Student: A methionine on a helix sits among charged and polar neighbours in this site. The target is a MIP18 family-like domain-containing protein, and the binder is a nanobody, numbered sequentially along its chain.

Target: MITEKEIKDKLKEVVDPHTQINLVDMDLIKEVDVKDKMVKIKMTLTNPACPLADFLVSKVREKVKELKGVEQVLVDLVF

Starting nanobody: QVQLQESGGGLEQPGGSLRLSCATSGVIFSEYLTGWYRQAPGKQRELVATFLRGGRIKYADFVEGRFTISRDNAKNTVYLQMNGLRPEDTAVYYCHALDSSRIDGPAAEYWGQGTQVTVSS

Structure prediction before any mutation:
Amino acid sequence: MITEKEIKDKLKEVVDPHTQINLVDMDLIKEVDVKDKMVKIKMTLTNPACPLADFLVSKVREKVKELKGVEQVLVDLVF
Amino acid sequence: QVQLQESGGGLEQPGGSLRLSCATSGVIFSEYLTGWYRQAPGKQRELVATFLRGGRIKYADFVEGRFTISRDNAKNTVYLQMNGLRPEDTAVYYCHALDSSRIDGPAAEYWGQGTQVTVSS
Repeated sequence: MITEKEIKDKLKEVVDPHTQINLVDMDLIKEVDVKDKMVKIKMTLTNPACPLADFLVSKVREKVKELKGVEQVLVDLVF
Repeated sequence: QVQLQESGGGLEQPGGSLRLSCATSGVIFSEYLTGWYRQAPGKQRELVATFLRGGRIKYADFVEGRFTISRDNAKNTVYLQMNGLRPEDTAVYYCHALDSSRIDGPAAEYWGQGTQVTVSS
């Protein structure tokens, strides 16, 4: 069964190119909720008009989907 | 509002030392990601060193143990001790703070205006 810790460890691979710091170390991953094979992630950024927002959300989804036992990833970007 | 003020830049010879300071009013650095970036002419701004949450520290690879980041929470001040200076360290050094403590809301990001460090060749 996939754990919140495994998901956060994987998300350390997602780096914000603006700061050159991964999203977990920036404390931008606010919640991780695992239900069976679905993962729901709440995250934020510094600016709602950030031109990298779609890119970063897509990378978060991609990285979590690489984990065994994950079929669906929902990302909620909050401001 | 929040302002970050750098100081301590200047002209040095190779192998020399400088100590940069960044102070602020109205921000508690111990709860923020705080650190230093630099930008040389014609180059992109790059991370030098930063505190992360929980007191962890990240250094860029090019630092190679020559720089040390520290902070004085009572003075709301972050320092960068720069030893073994090289001509390639010449850049404007910027203080950076990120407040990501909010659960529901955007992170707040702050940049200083920068301080020039010049190492003669």

Tutor: That is the target's Met26. All structures and binding effects here come from computation, not measurement. Each step is compared with the incumbent, the best design so far.

Student: We begin with Ser100→Asn + Gly105→Ser in CDR3. Ser100 hydrogen-bonds to target Met26 and Lys30, and Gly105's backbone to target Thr44.

Tutor: The pair is predicted to impair binding. Asn100 keeps similar bonds, but Ser105 loses Thr44, and the salt bridge from binder Asp104 to target Lys42 disappears. The loop probably sits differently.

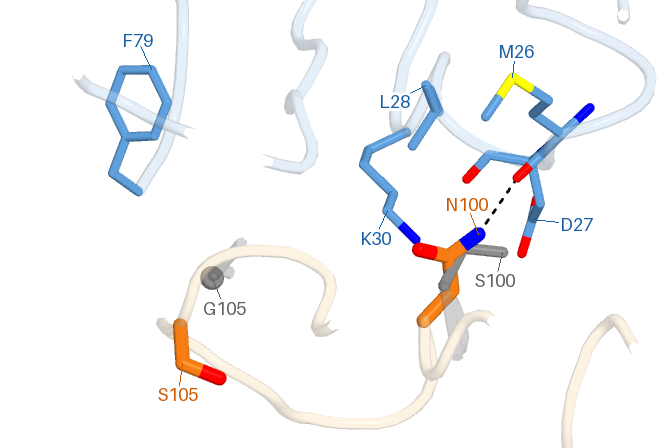
Ser100→Asn + Gly105→Ser near target Met26, Asp27, Lys30 and Phe79, with old side chains gray, new ones orange and target residues blue. Only one of the repeated predictions is pictured each time, with dashes for its possible hydrogen bonds; the text follows the consensus of the predictions, so the two can differ.

Student: What about Leu33→Ile + Ile103→Arg? Leu33, in CDR1, rests on target Met26, while Ile103, in CDR3, grazes target Lys30, Lys42 and Val78.

Tutor: Together they are predicted to be neutral. Ile33 still meets Met26, and Arg103 forms a salt bridge with target Glu31, without a net gain.

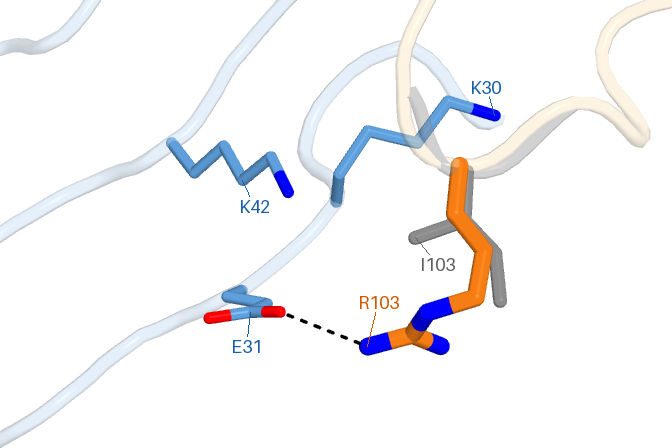
Ile103→Arg near target Lys30, Glu31 and Lys42.

Student: And Arg53→Lys + Ile103→Arg? Arg53, in CDR2, makes a salt bridge with target Asp27.

Tutor: This scores above the start and becomes the incumbent. Lys53 preserves the bridge, while Arg103 pairs with target Glu31 and bonds to the target's Lys30 backbone. Both acidic residues now have positive partners, although Arg103's earlier showing means it cannot take sole credit.

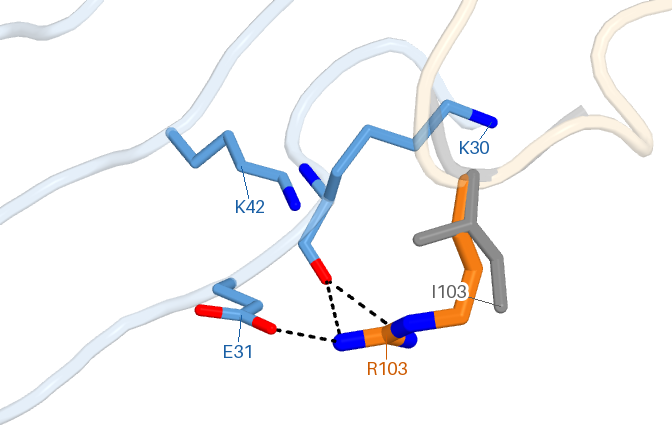
Ile103→Arg with target Lys30, Glu31 and Lys42.

Student: Next is Arg103→Tyr + Pro106→Ser. Arg103 holds target Glu31, and Pro106 lies against target Phe79.

Tutor: That is predicted to be strongly deleterious. The pose shifts, Tyr103 lies by target Thr44 and Phe79, Ser106 finds no lasting partner, and binder Lys53 leaves target Asp27. Giving up both a charge pair and proline's rigid, nonpolar ring is the likely cost.

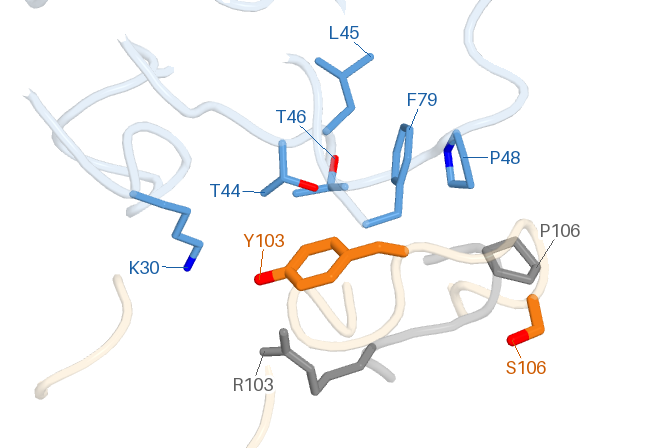
Arg103→Tyr + Pro106→Ser near target Lys30, Thr44 and Phe79, with the old binder laid onto the new pose.

Student: How does Arg102→Gly + Glu109→Ala fare in CDR3? Arg102's backbone bonds to target Lys30. Glu109 hydrogen-bonds to target His18 and touches target Thr46.

Tutor: It comes out far behind in the prediction. Gly102 only brushes Lys30, and Ala109 only brushes Thr46. Alanine's methyl group cannot hydrogen-bond to histidine, which may explain the drop.

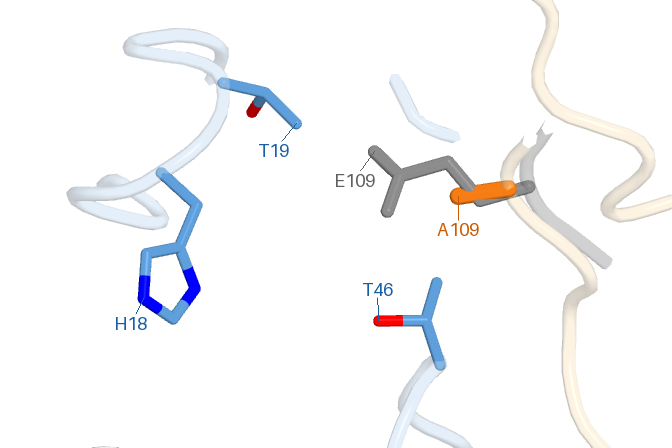
Glu109→Ala near target His18, Thr19 and Thr46.

Student: Then Leu98→Ile + Glu109→Phe? Leu98, also in CDR3, nestles against target Met26, and Glu109 has its bond to target His18.

Tutor: The pair scores far below the incumbent. Ile98, branched nearer its backbone, hardly reaches Met26. Phe109 covers target His18, Thr19 and Thr46 but makes no hydrogen bond, so bulk may be a poor replacement for a polar partner.

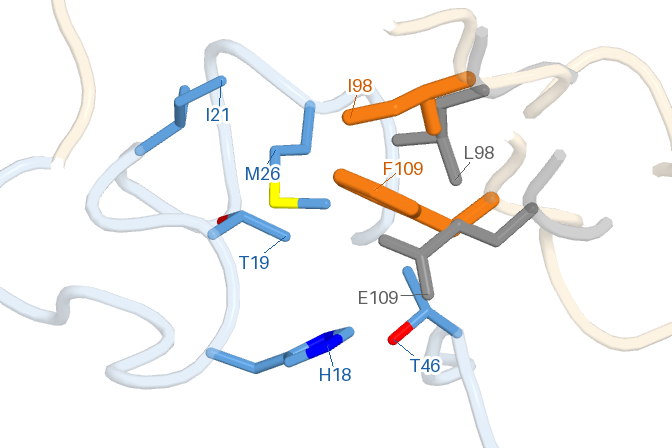
Leu98→Ile + Glu109→Phe near target His18, Thr19, Met26 and Thr46.

Student: What of Leu33→Asn + Leu52→Lys? In the incumbent, Leu33 skims target Ile21, Asp25 and Met26, and CDR2's Leu52 leans on Asp25.

Tutor: They are predicted to impair binding severely. No reliable arrangement of the complex emerges, so there are no new contacts to read. Polar groups may be unwelcome beside the greasy Ile21 and Met26.

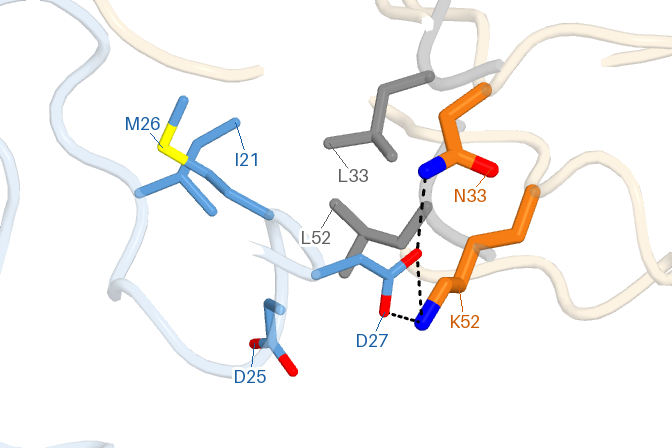
Leu33→Asn + Leu52→Lys near target Ile21, Asp25 and Met26.

Student: Consider Arg103→Phe + Ala107→Ile. Arg103 pairs with target Glu31. Ala107 touches target Thr46 and bonds backbone to backbone with target Leu45.

Tutor: This falls far behind in the prediction. Ile107 keeps that bond and adds target Leu28 and Thr44, but Phe103 merely rests against Glu31. Binder Ser100 loses its hydrogen bonds and binder Asp104 its salt bridge, so the added bulk may displace the loop.

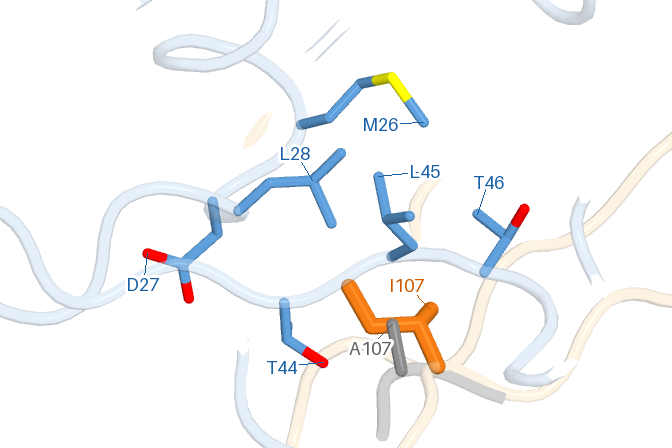
Ala107→Ile near target Leu28, Thr44, Leu45 and Thr46.

Student: And Lys53→Asn + Asp104→Trp? The old residues form salt bridges with target Asp27 and Lys42, respectively.

Tutor: The predicted effect is heavily deleterious. Asn53 only skirts Asp27, and Trp104 settles on target Val78. Neither is charged, and that nonpolar contact apparently cannot repay the lost bridges.

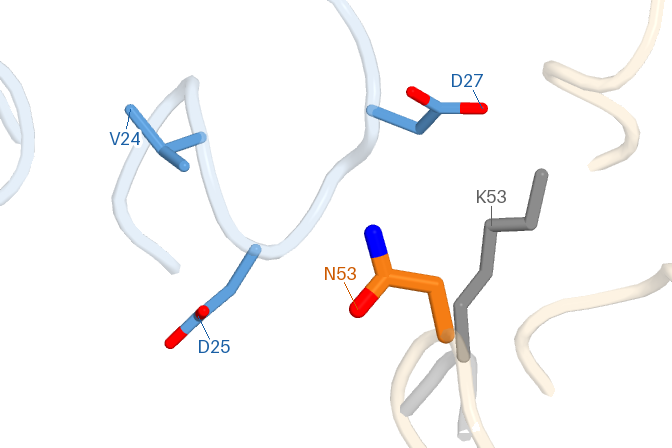
Lys53→Asn near target Val24, Asp25 and Asp27.

Student: How about Leu33→Lys + Pro106→Asn? Leu33 lightly touches the patch around target Met26, and Pro106 meets target Phe79.

Tutor: It scores well below the incumbent, in a shifted pose. Lys33 reaches Met26 and bridges to target Asp27, but binder Lys53 loses its own bridge there, and Asn106 leaves Phe79. The new charge pair seems merely to replace an old one.

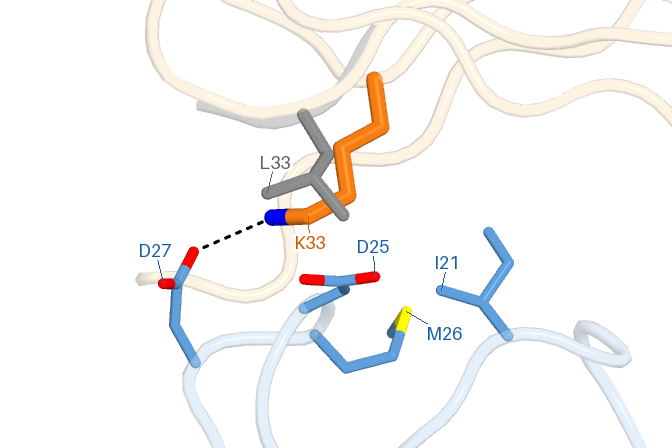
Leu33→Lys near target Ile21, Asp25, Met26 and Asp27.

Student: Now Ile28→Thr in CDR1 + Ala108→Leu in CDR3. Neither old residue consistently touches the target.

Tutor: These substitutions are predicted to improve binding, and both enter the incumbent. The new residues make no lasting target contact either, so the contacts do not explain the gain.

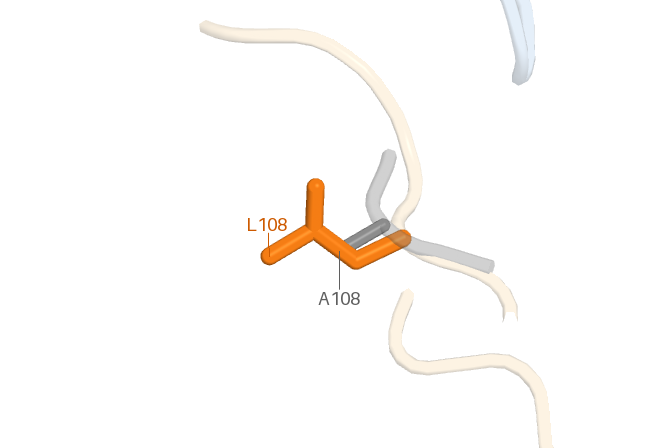
Ala108→Leu, with no target residue close enough to be drawn.

Student: What happens with Leu33→Ile + Gly105→Arg? Leu33 still skims target Met26, and Gly105's backbone bonds to target Thr44.

Tutor: The design comes out behind in the prediction. Ile33 sits against Met26, but Arg105 only grazes Thr44 and target Val78, and binder Arg102 loses its backbone bond to target Lys30. This version of the loop may accommodate the arginine poorly.

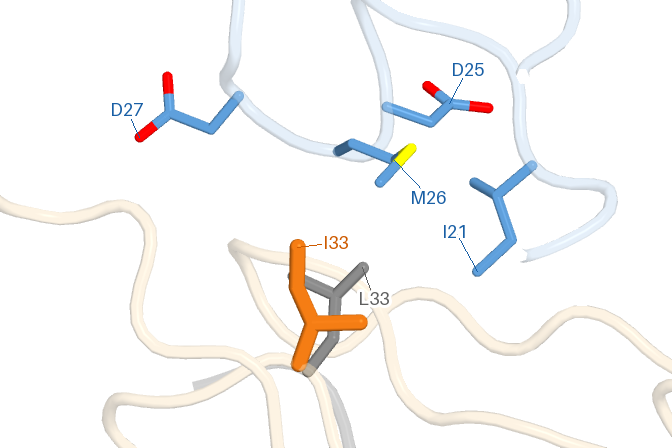
Leu33→Ile near target Ile21, Asp25 and Met26.

Student: Lys53→Arg + Asp104→Glu keeps the charges that pair with target Asp27 and Lys42. What does it do?

Tutor: It is predicted to impair binding sharply. Both bridges vanish, leaving Arg53 near target Thr46 and Glu104 near target Ala49, which suggests a different placement. Arg53 paired with Asp27 in the starting design, so suspicion falls on the longer Glu104, though it is never tried alone.

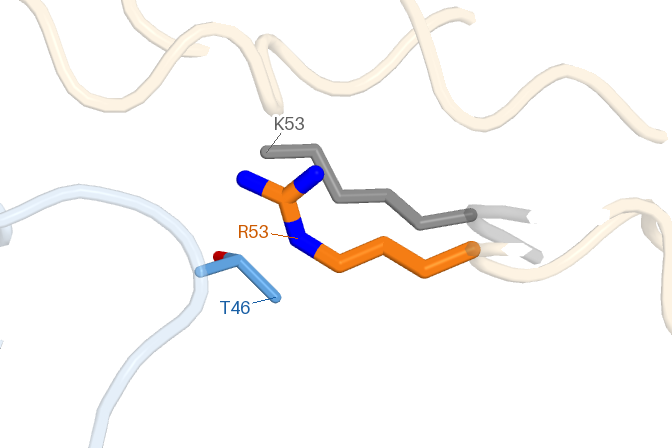
Lys53→Arg near target Thr46, with the old binder laid onto the new pose.

Student: And Lys58→Ser + Leu98→Trp? Lys58, in CDR2, brushes target Gln20, while Leu98 presses against target Met26.

Tutor: That scores far below the incumbent, and the complex cannot be placed with confidence. Tryptophan may be too large for the space beside Met26, but Ser58 could contribute.

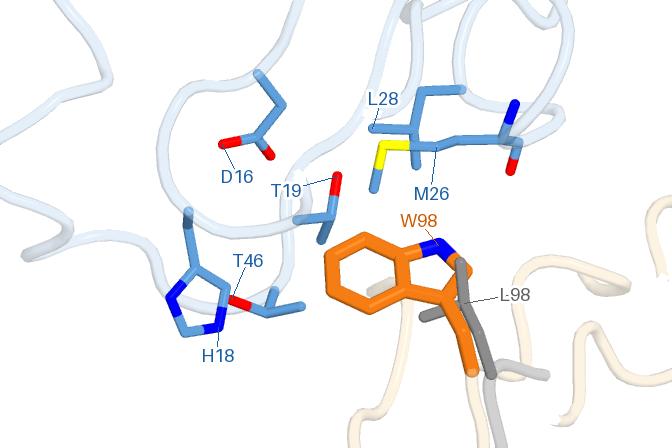
Leu98→Trp near target His18, Thr19, Met26 and Leu28.

Student: What about Arg102→Gly + Gly105→Arg? The old residues use their backbones to bond to target Lys30 and Thr44, respectively.

Tutor: The combination is predicted to be beneficial and becomes the incumbent. Both bonds are lost and the new residues touch the target only lightly, though binder Arg103 bonds to the Lys30 backbone and binder Leu33 closes on target Met26. Each substitution belonged to a losing pair earlier. Perhaps Gly102 restores flexibility surrendered at 105, but the contacts do not settle it.

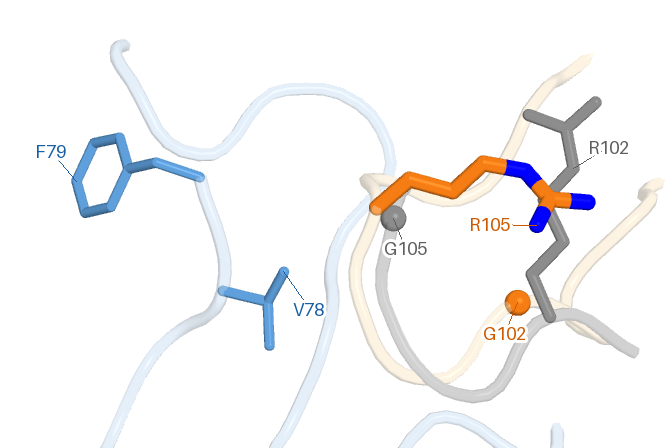
Arg102→Gly + Gly105→Arg near target Val78 and Phe79.

Student: Then Arg105→Ile + Glu109→Ser? Arg105 grazes target Thr44 and Val78, and Glu109 bonds to target His18.

Tutor: This comes out far behind in the prediction. Ile105 gains target Phe79, but the short Ser109 loses His18, and binder Arg103 loses its bonds to target Lys30 and Lys42. Every pair replacing Glu109 fares badly, which suggests its bond matters.

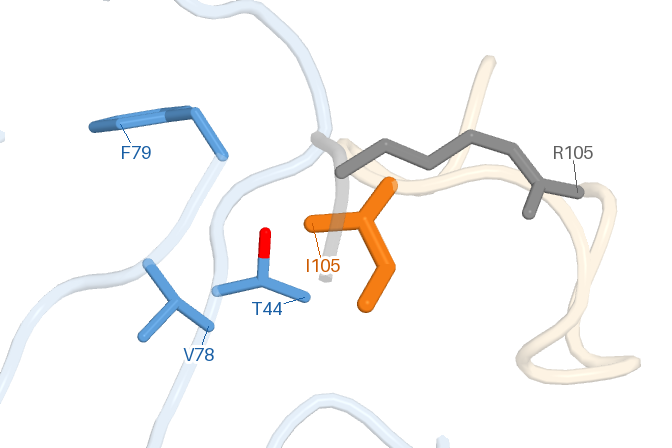
Arg105→Ile near target Thr44, Val78 and Phe79.

Student: Which design is best overall?

Tutor: The one carrying Ile28→Thr + Arg53→Lys + Arg102→Gly + Ile103→Arg + Gly105→Arg + Ala108→Leu. It scores far above the start, with a confidently predicted interface.

Final nanobody: QVQLQESGGGLEQPGGSLRLSCATSGVTFSEYLTGWYRQAPGKQRELVATFLKGGRIKYADFVEGRFTISRDNAKNTVYLQMNGLRPEDTAVYYCHALDSSGRDRPALEYWGQGTQVTVSS

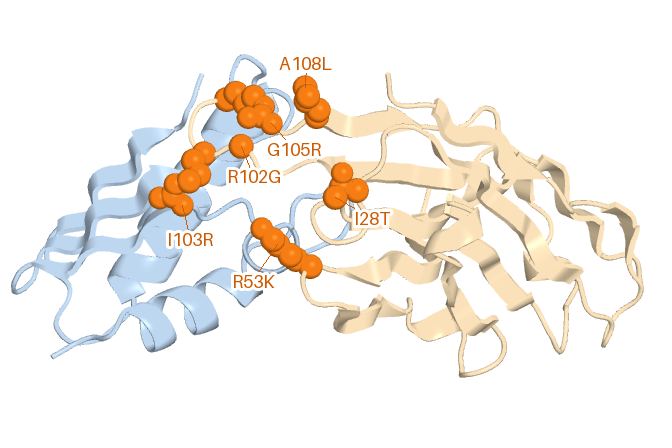
The final complex, with the target pale blue, the binder pale orange and side chains that differ from the start as orange spheres.

Student: So what does this target want from a binder?

Tutor: The predictions favor leucines at binder positions 33 and 98 against target Met26, Leu52 nearby, and Pro106 against target Phe79. They favor matched charges, with binder Lys53, Arg56, Arg103 and Asp104 facing target Asp27, Asp25, Glu31 and Lys42, respectively, and binder Glu109 bonding to target His18. Small Ser100 and Ala107 bond to the target's backbone, while framework Tyr37, Arg45 and Leu47 hold target Thr19 and Gln20.

They disfavor polar replacements at binder positions 33 and 106, aromatics at 98, 103, 104 and 109, lengthening Asp104 or shortening Glu109, and removing Gly105 without a glycine at 102. Since the substitutions come in pairs, each single-position preference remains an inference.